Substitutions in a minibinder against WhiB

The starting design was a 75-residue minibinder that laid two helices and an N-terminal loop against its target, the transcription factor WhiB from Actinomycetes (the sequence used may be only one domain of it).

Target sequence: MSNLSAPLPANNPCGSCPYRRNVPSGVWDASEYEKLPRYDAATTDQPARLFLCHQQDGRICAGWAGCHDMDHNLAARVAVLDGQLTPDEHQQLLDYTTDVPLFDSGQDAADHGRADESNPGQRARQMARKLRHRQKLQAQDAGPSVELDQI

Starting binder: MRLNGGKPASKYQIEMAKDLYVLLNALRIEIIDLIEKYEKNPGSLSEERYEFYKEKRDRLKILLDALKEFLEENA

Structure prediction before any mutation:
Amino acid sequence: MSNLSAPLPANNPCGSCPYRRNVPSGVWDASEYEKLPRYDAATTDQPARLFLCHQQDGRICAGWAGCHDMDHNLAARVAVLDGQLTPDEHQQLLDYTTDVPLFDSGQDAADHGRADESNPGQRARQMARKLRHRQKLQAQDAGPSVELDQI
Amino acid sequence: MRLNGGKPASKYQIEMAKDLYVLLNALRIEIIDLIEKYEKNPGSLSEERYEFYKEKRDRLKILLDALKEFLEENA
Repeated sequence: MSNLSAPLPANNPCGSCPYRRNVPSGVWDASEYEKLPRYDAATTDQPARLFLCHQQDGRICAGWAGCHDMDHNLAARVAVLDGQLTPDEHQQLLDYTTDVPLFDSGQDAADHGRADESNPGQRARQMARKLRHRQKLQAQDAGPSVELDQI
Repeated sequence: MRLNGGKPASKYQIEMAKDLYVLLNALRIEIIDLIEKYEKNPGSLSEERYEFYKEKRDRLKILLDALKEFLEENA
């Protein structure tokens, strides 16, 4: 597996992105929502891992890039240091914007996503089923866990 | 953890590593001081905050060691 670059965000967040204001509540497992507020913290308290899009083949999540302050993002800085982002790519990430309405923070996104956690609506259940199927296919081809998850 | 796979670093990466090292090292020193204060006077923090700071001290050391190695390799 090449560790030379991480793909820059797509033009717009994926359809199930937890950062979209219009995404149904309850699409993702609780453990996924727990990650989002951590990126609201001061740089030194954030995870050191880029938040990647499950549906866009490992691209940096556009909703994440658009919601959070990339100039004060630990994961982006570590990605530059690890050779996953060139200086030009880092600048493009810092400048990333989208017209898709996003939550104001990872906390707001997580609060919304967890609101119907135990009783998701039909649309959320359909999305979750589709995501679980995709995860099953990806697990058949999965690489190892990344050691940086805890930083 | 070995940043950049051990490959030669650009000037951009070196300056970013220096800046990040300064920031994280200063924070870790403050955290160590808070931990020591608690260990001398357990009333200075809640037990939950004490455990949190110990975890953060250890997590920061992992990244700080990697940054130091990176900077030494690219001096």

One end of the binder's first helix, together with its loop, gathered around target V80, L81 and D82. Farther along, that helix ran leucines past target L74 and T44, while the second helix reached target D45, L74, L81 and the C-terminal tail. The structures and the shifts in binding all came from computation, with nothing measured. Each step altered the baseline, meaning the best binder up to that point.

The first step was Y to A at position 12, in the first helix, where the tyrosine lay against target V80 and P87 and hydrogen-bonded to target H90. Predicted binding was much weaker. The variant could not be placed reliably, probably because a methyl group replaces neither the ring's surface nor its hydroxyl.

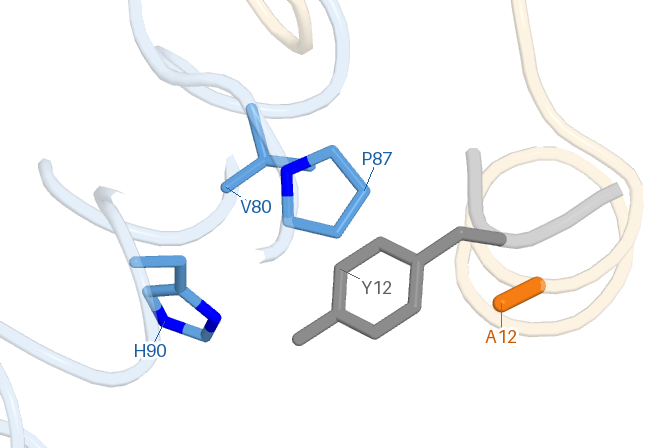
Y to A at position 12 on the earlier pose, with the old side chain gray, the new one orange, and target V80, P87 and H90 blue. Here and below, any dashes link polar atoms that lie close in one sampled model; some don't hold up in repeat predictions, and the text doesn't count them.

Next came L to I at position 67, a second-helix residue that only grazed target L81. Predicted binding was stronger, and this became the baseline. Isoleucine settled against L81, perhaps because its earlier branch point suited the gap. Binder L3 and L20 also gained contact with target D82 and R77 respectively, while binder F70 eased off L81.

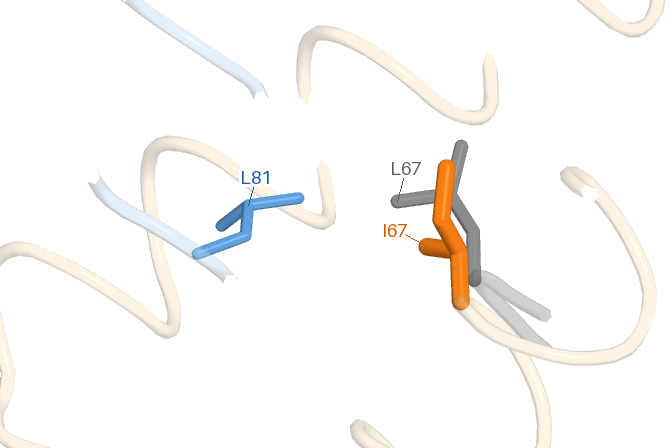
L to I at position 67, beside target L81.

L to K at position 3 was paired with L to F at position 24. The former leucine, in the loop, touched target L81 and D82; the latter, in the first helix, touched target T44. The pair gave far weaker predicted binding and no dependable pose. Either a charge beside L81 or a bulky ring beside T44 could have been responsible.

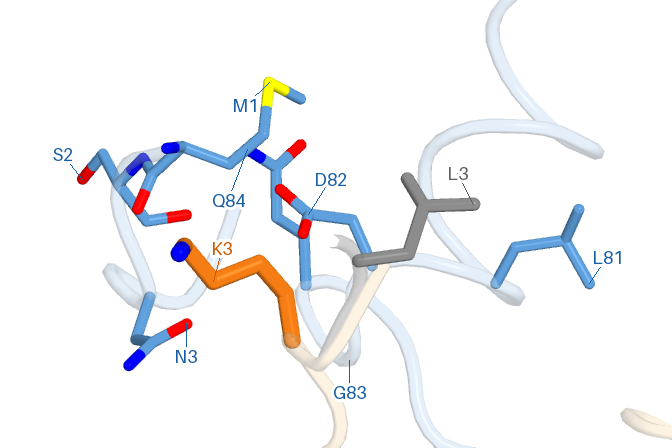
L to K at position 3 on the earlier pose, near target L81, D82 and G83.

The same loop contact with target L81 and D82 was then changed alone, by L to M at position 3. Predicted binding fell steeply, and the binder's placement became uncertain. Methionine is hydrophobic too, so leucine's branched shape seemed to matter.

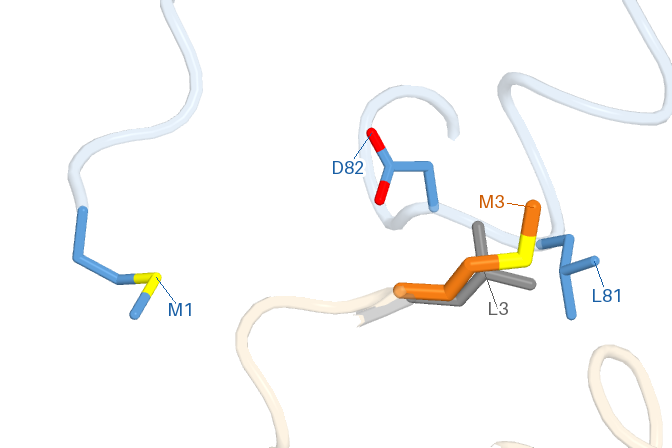
L to M at position 3, with target L81 and D82.

Next door, N to R at position 4 replaced a residue whose backbone hydrogen-bonded to target D82. Binding was predicted to be much weaker, with no trustworthy pose. Arginine has the same backbone atoms, so asparagine may have favored the loop conformation that presented them.

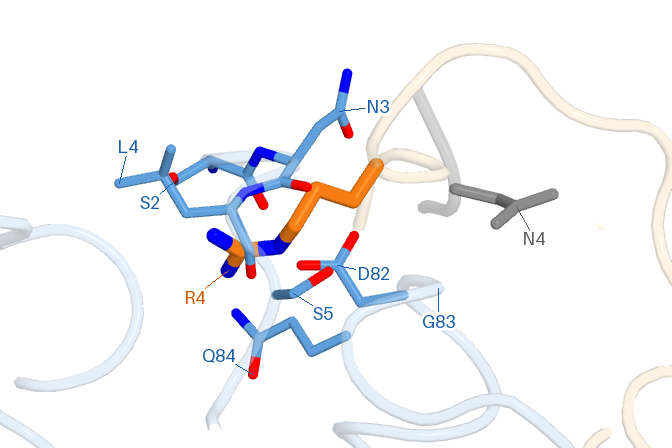
N to R at position 4 on the earlier pose, near target D82, G83 and Q84.

The following step combined M to W at position 1 with R to E at position 59. The loop methionine rested on target I151, and the second-helix arginine brushed target Q150 and I151. Predicted binding strengthened, and both substitutions were carried forward. Tryptophan covered target V78 and D82 and hydrogen-bonded to the latter, whereas the glutamate held no lasting contact. An indole offers both a broad face and a hydrogen-bond donor, though this step could not apportion the credit.

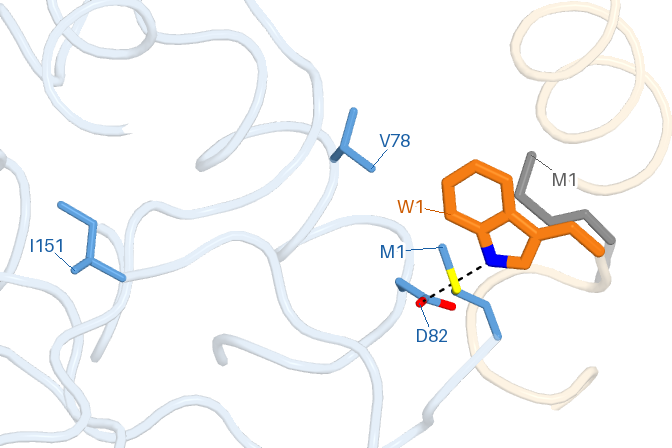
M to W at position 1, with target V78, D82 and I151.

W to L at position 1 then took that indole off target V78 and D82. The result was weaker predicted binding. Leucine found no steady partner, suggesting that the tryptophan contributed in this baseline.

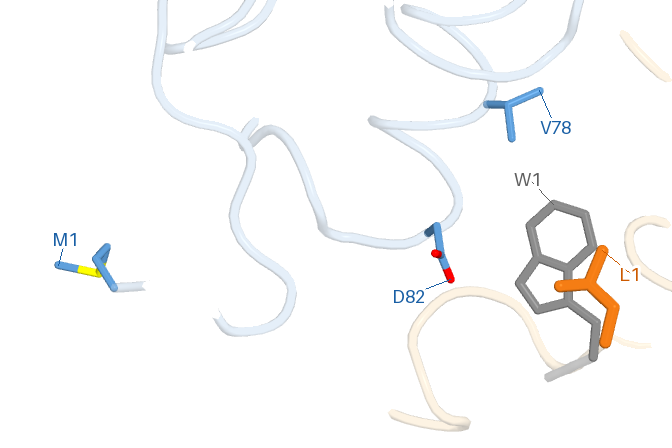
W to L at position 1, near target V78 and D82.

L to Y at position 3 came with F to M at position 70. The leucine sat on target L81 and D82, while the second-helix phenylalanine just reached L81. Predicted binding was far weaker, and no convincing pose emerged. Tyrosine may have been too large for the loop site, but its effect was not isolated.

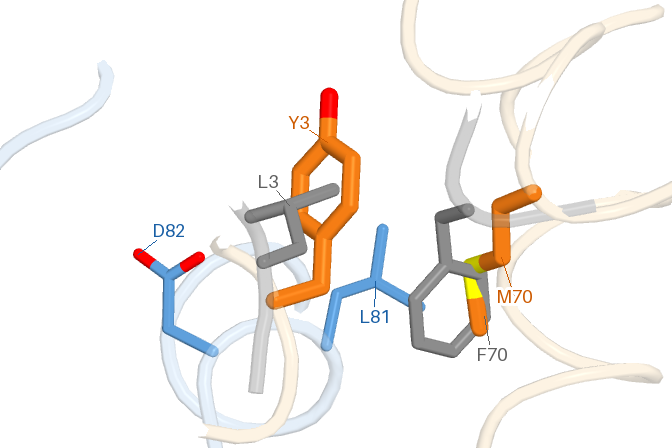
L to Y at position 3 and F to M at position 70, with target L81 and D82.

In the first helix, Y to G at position 12 accompanied M to Q at position 16. The tyrosine had touched target V80, P87 and H90, and the methionine target R77, V80 and L81. This greatly weakened predicted binding and left the complex poorly defined. Both substitutions remove hydrophobic surface, and glycine may also have loosened the helix.

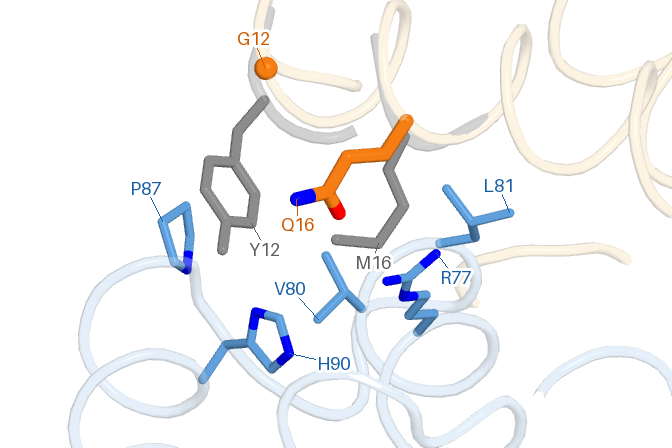
Y to G at position 12 and M to Q at position 16 on the earlier pose, with target R77, V80, L81, P87 and H90.

W to F at position 1 put a smaller aromatic in place of the indole on target V78 and D82. Predicted binding came out weaker. Phenylalanine lay against target L148 instead, and binder Q13 gained a hydrogen bond to the backbone of target L81. Aromatic character was apparently insufficient without the indole's size or its NH.

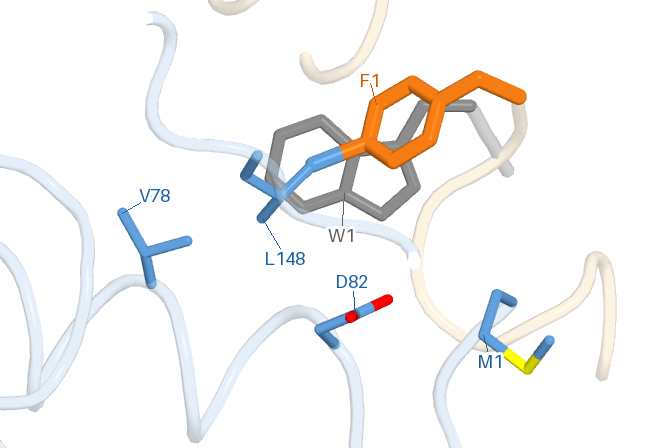
W to F at position 1, with target V78, D82 and L148.

A to E at position 17 changed a small first-helix residue lying against target L81. The variant had much weaker predicted binding and could not be positioned with confidence. A larger, charged group was probably hard to accommodate against that leucine.

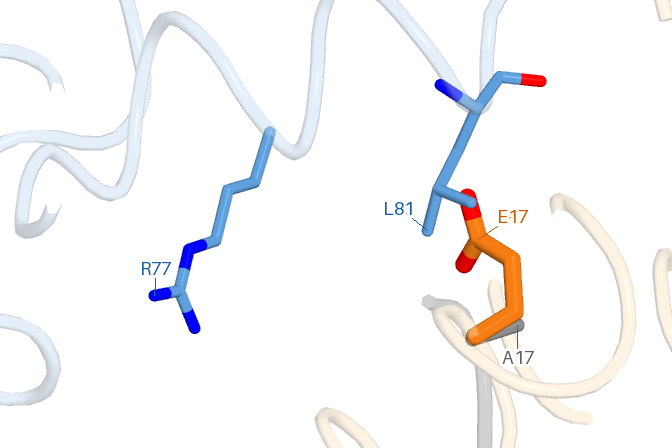
A to E at position 17 on the earlier pose, near target R77 and L81.

A turn earlier, Q to E at position 13 altered a side chain that touched target V80 and hydrogen-bonded to its backbone. Predicted binding dropped sharply, leaving no reliable pose. The two residues are nearly the same shape, but glutamate cannot donate a hydrogen bond to a backbone carbonyl, which was the likely difficulty.

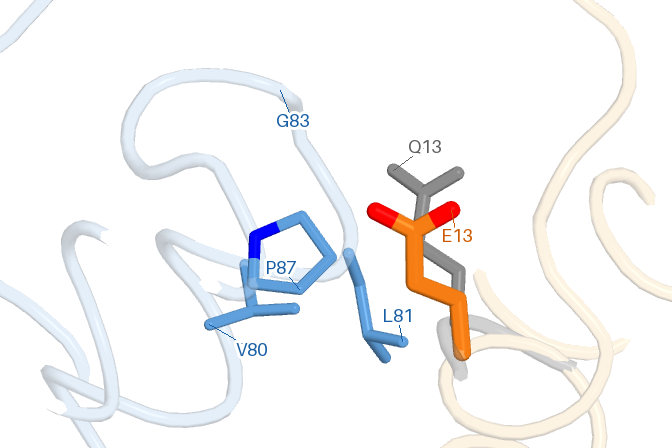
Q to E at position 13 on the earlier pose, near target V80 and L81.

M to D at position 16 replaced the side chain spanning target R77, V80 and L81. Predicted binding was much weaker. Aspartate formed a salt bridge with R77 and still touched L81, but binder L3 left L81, binder Q13 stopped packing against V80, and binder Y12 lost its hydrogen bond to target H90. The charge pair apparently could not replace the nonpolar bulk supporting this patch.

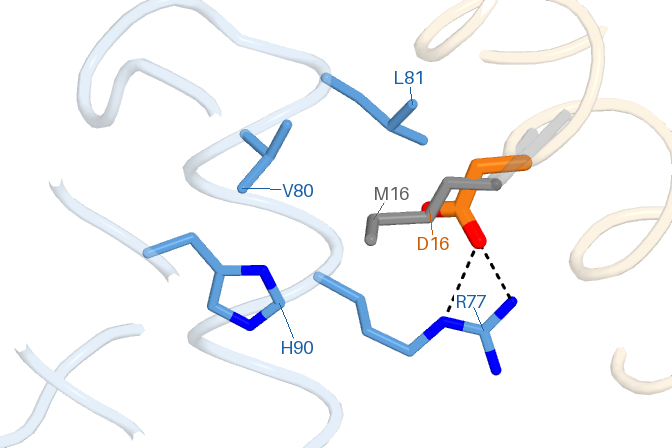
M to D at position 16, with target R77, V80, L81 and H90.

Farther along the first helix, L to R at position 27 changed a residue resting on target T44. Predicted binding became much stronger, making this the baseline. Arginine kept the T44 contact and added a salt bridge to target D45. Binder L23 now lay against target T43 and T44, and binder L24 reached target L74, although binder L63 left target V78. Arginine's long stem probably did the leucine's job while its tip met the neighboring acid.

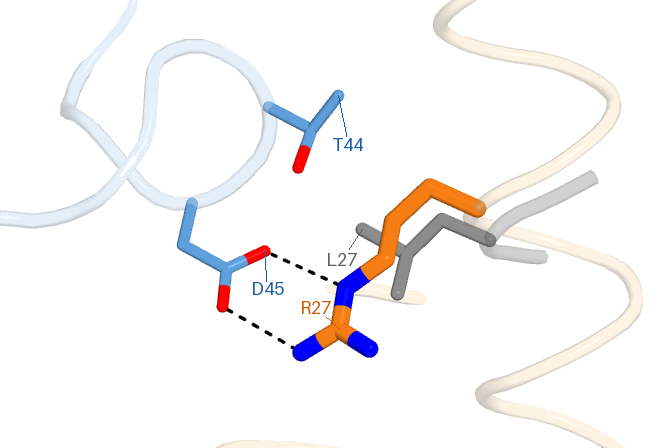
L to R at position 27, with target T44 and D45.

A to Y at position 17 was combined with F to H at position 52. The alanine faced target L81, and the second-helix phenylalanine lay on target D45. Together they made predicted binding far weaker. Tyrosine touched L81 and hydrogen-bonded to the target backbone at R77 and L81, while histidine made no steady contact. The binder shifted, separating its L3 and N4 from target D82 and its Y12 from target V80. Crowding at position 17 was plausible, though the histidine may have contributed.

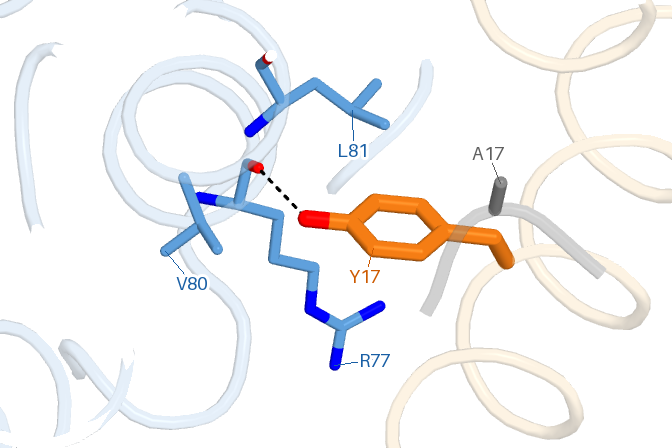
A to Y at position 17, with target R77, V80 and L81.

Another pairing was L to V at position 3 and K to M at position 56. The leucine touched target L81 and D82; the second-helix lysine lay along target D45 and hydrogen-bonded to the target backbone at T44 and Q46. Much weaker predicted binding followed. Valine lost contact, methionine kept only the D45 packing, and binder N4 lost its hydrogen bond. New contacts, including a salt bridge from binder E59 to target R38, seemingly could not offset a shorter loop side chain and the missing amine.

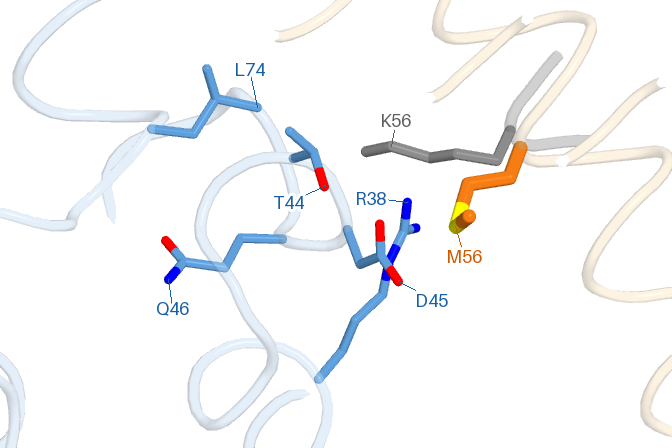
K to M at position 56, with target R38, T44, D45 and Q46.

In the second helix, L to I at position 63 came with I to L at position 67, where the old residues touched target A48 and L81 respectively. Predicted binding was essentially unchanged, and the baseline stood. Both contacts became marginal, but binder F70 returned to L81 and may have compensated.

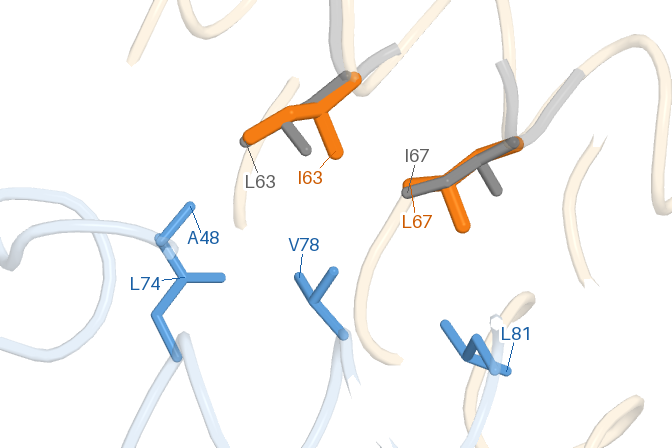
L to I at position 63 and I to L at position 67, with target A48 and L81.

N to M at position 4 and Q to L at position 13 replaced residues hydrogen-bonded to target D82 and V80 respectively. Predicted binding weakened greatly. Neither new residue held a contact, and the pose moved, taking binder W1 off target V78 and D82 and binder L3 off target L81. Those hydrogen bonds may have kept the surrounding packing in register.

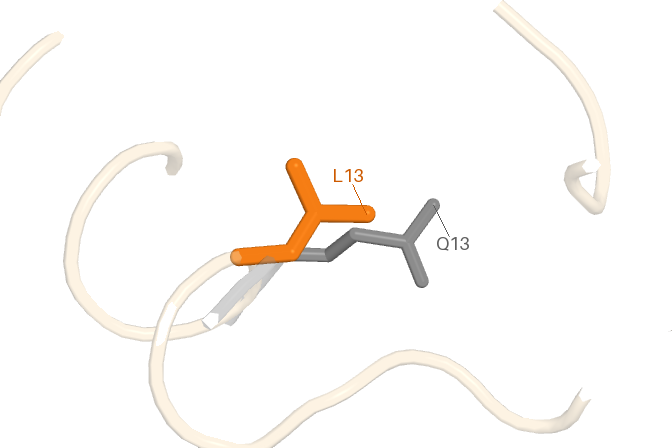
Q to L at position 13, with the old binder laid onto the new pose.

W to L at position 1 was tried again, now with binder R27 present, removing the indole from target V78 and D82. Predicted binding stayed about level, and the baseline was retained. Leucine again had no steady partner, so its contacts did not explain the different outcome. Possibly R27 made the tryptophan less necessary.

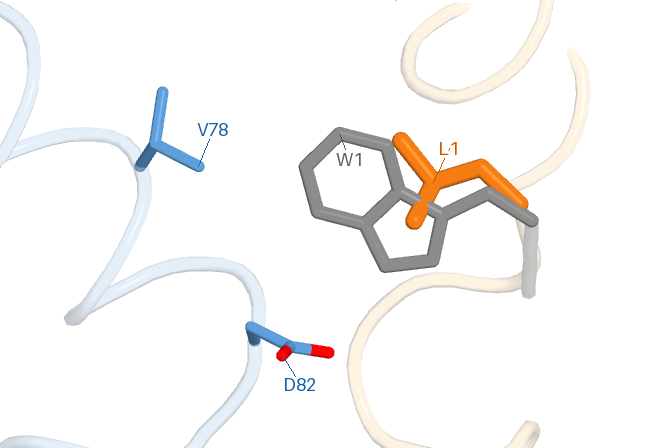
W to L at position 1, beside target V78 and D82.

The best design overall carried M to W at position 1, L to R at position 27, R to E at position 59 and L to I at position 67. Its predicted binding was much stronger than the start's, with a confidently modelled interface.

Best binder: WRLNGGKPASKYQIEMAKDLYVLLNARRIEIIDLIEKYEKNPGSLSEERYEFYKEKRDELKILLDAIKEFLEENA

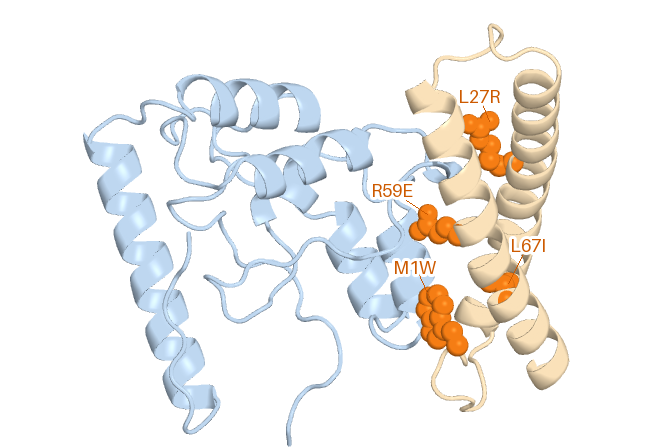
The whole final complex, with the target pale blue, the binder pale orange and side chains that differ from the start as orange spheres.

The predictions favored a binder that held two patches of WhiB. Around target V80, L81 and D82, they preferred leucine at binder position 3, asparagine at 4, tyrosine reaching target H90 from 12, a hydrogen-bond donor at 13, a nonpolar methionine at 16 and a small residue at 17. Tryptophan at 1 and isoleucine at 67 helped, though their advantage depended on the rest of the design. Around target T44 and D45, they favored arginine at binder position 27, supplying both packing and a salt bridge, alongside the retained binder L23, L24, F52 and K56. They disfavored adding charge to the cluster around target L81, resizing its closely fitted side chains, or gaining a polar contact at the cost of existing packing.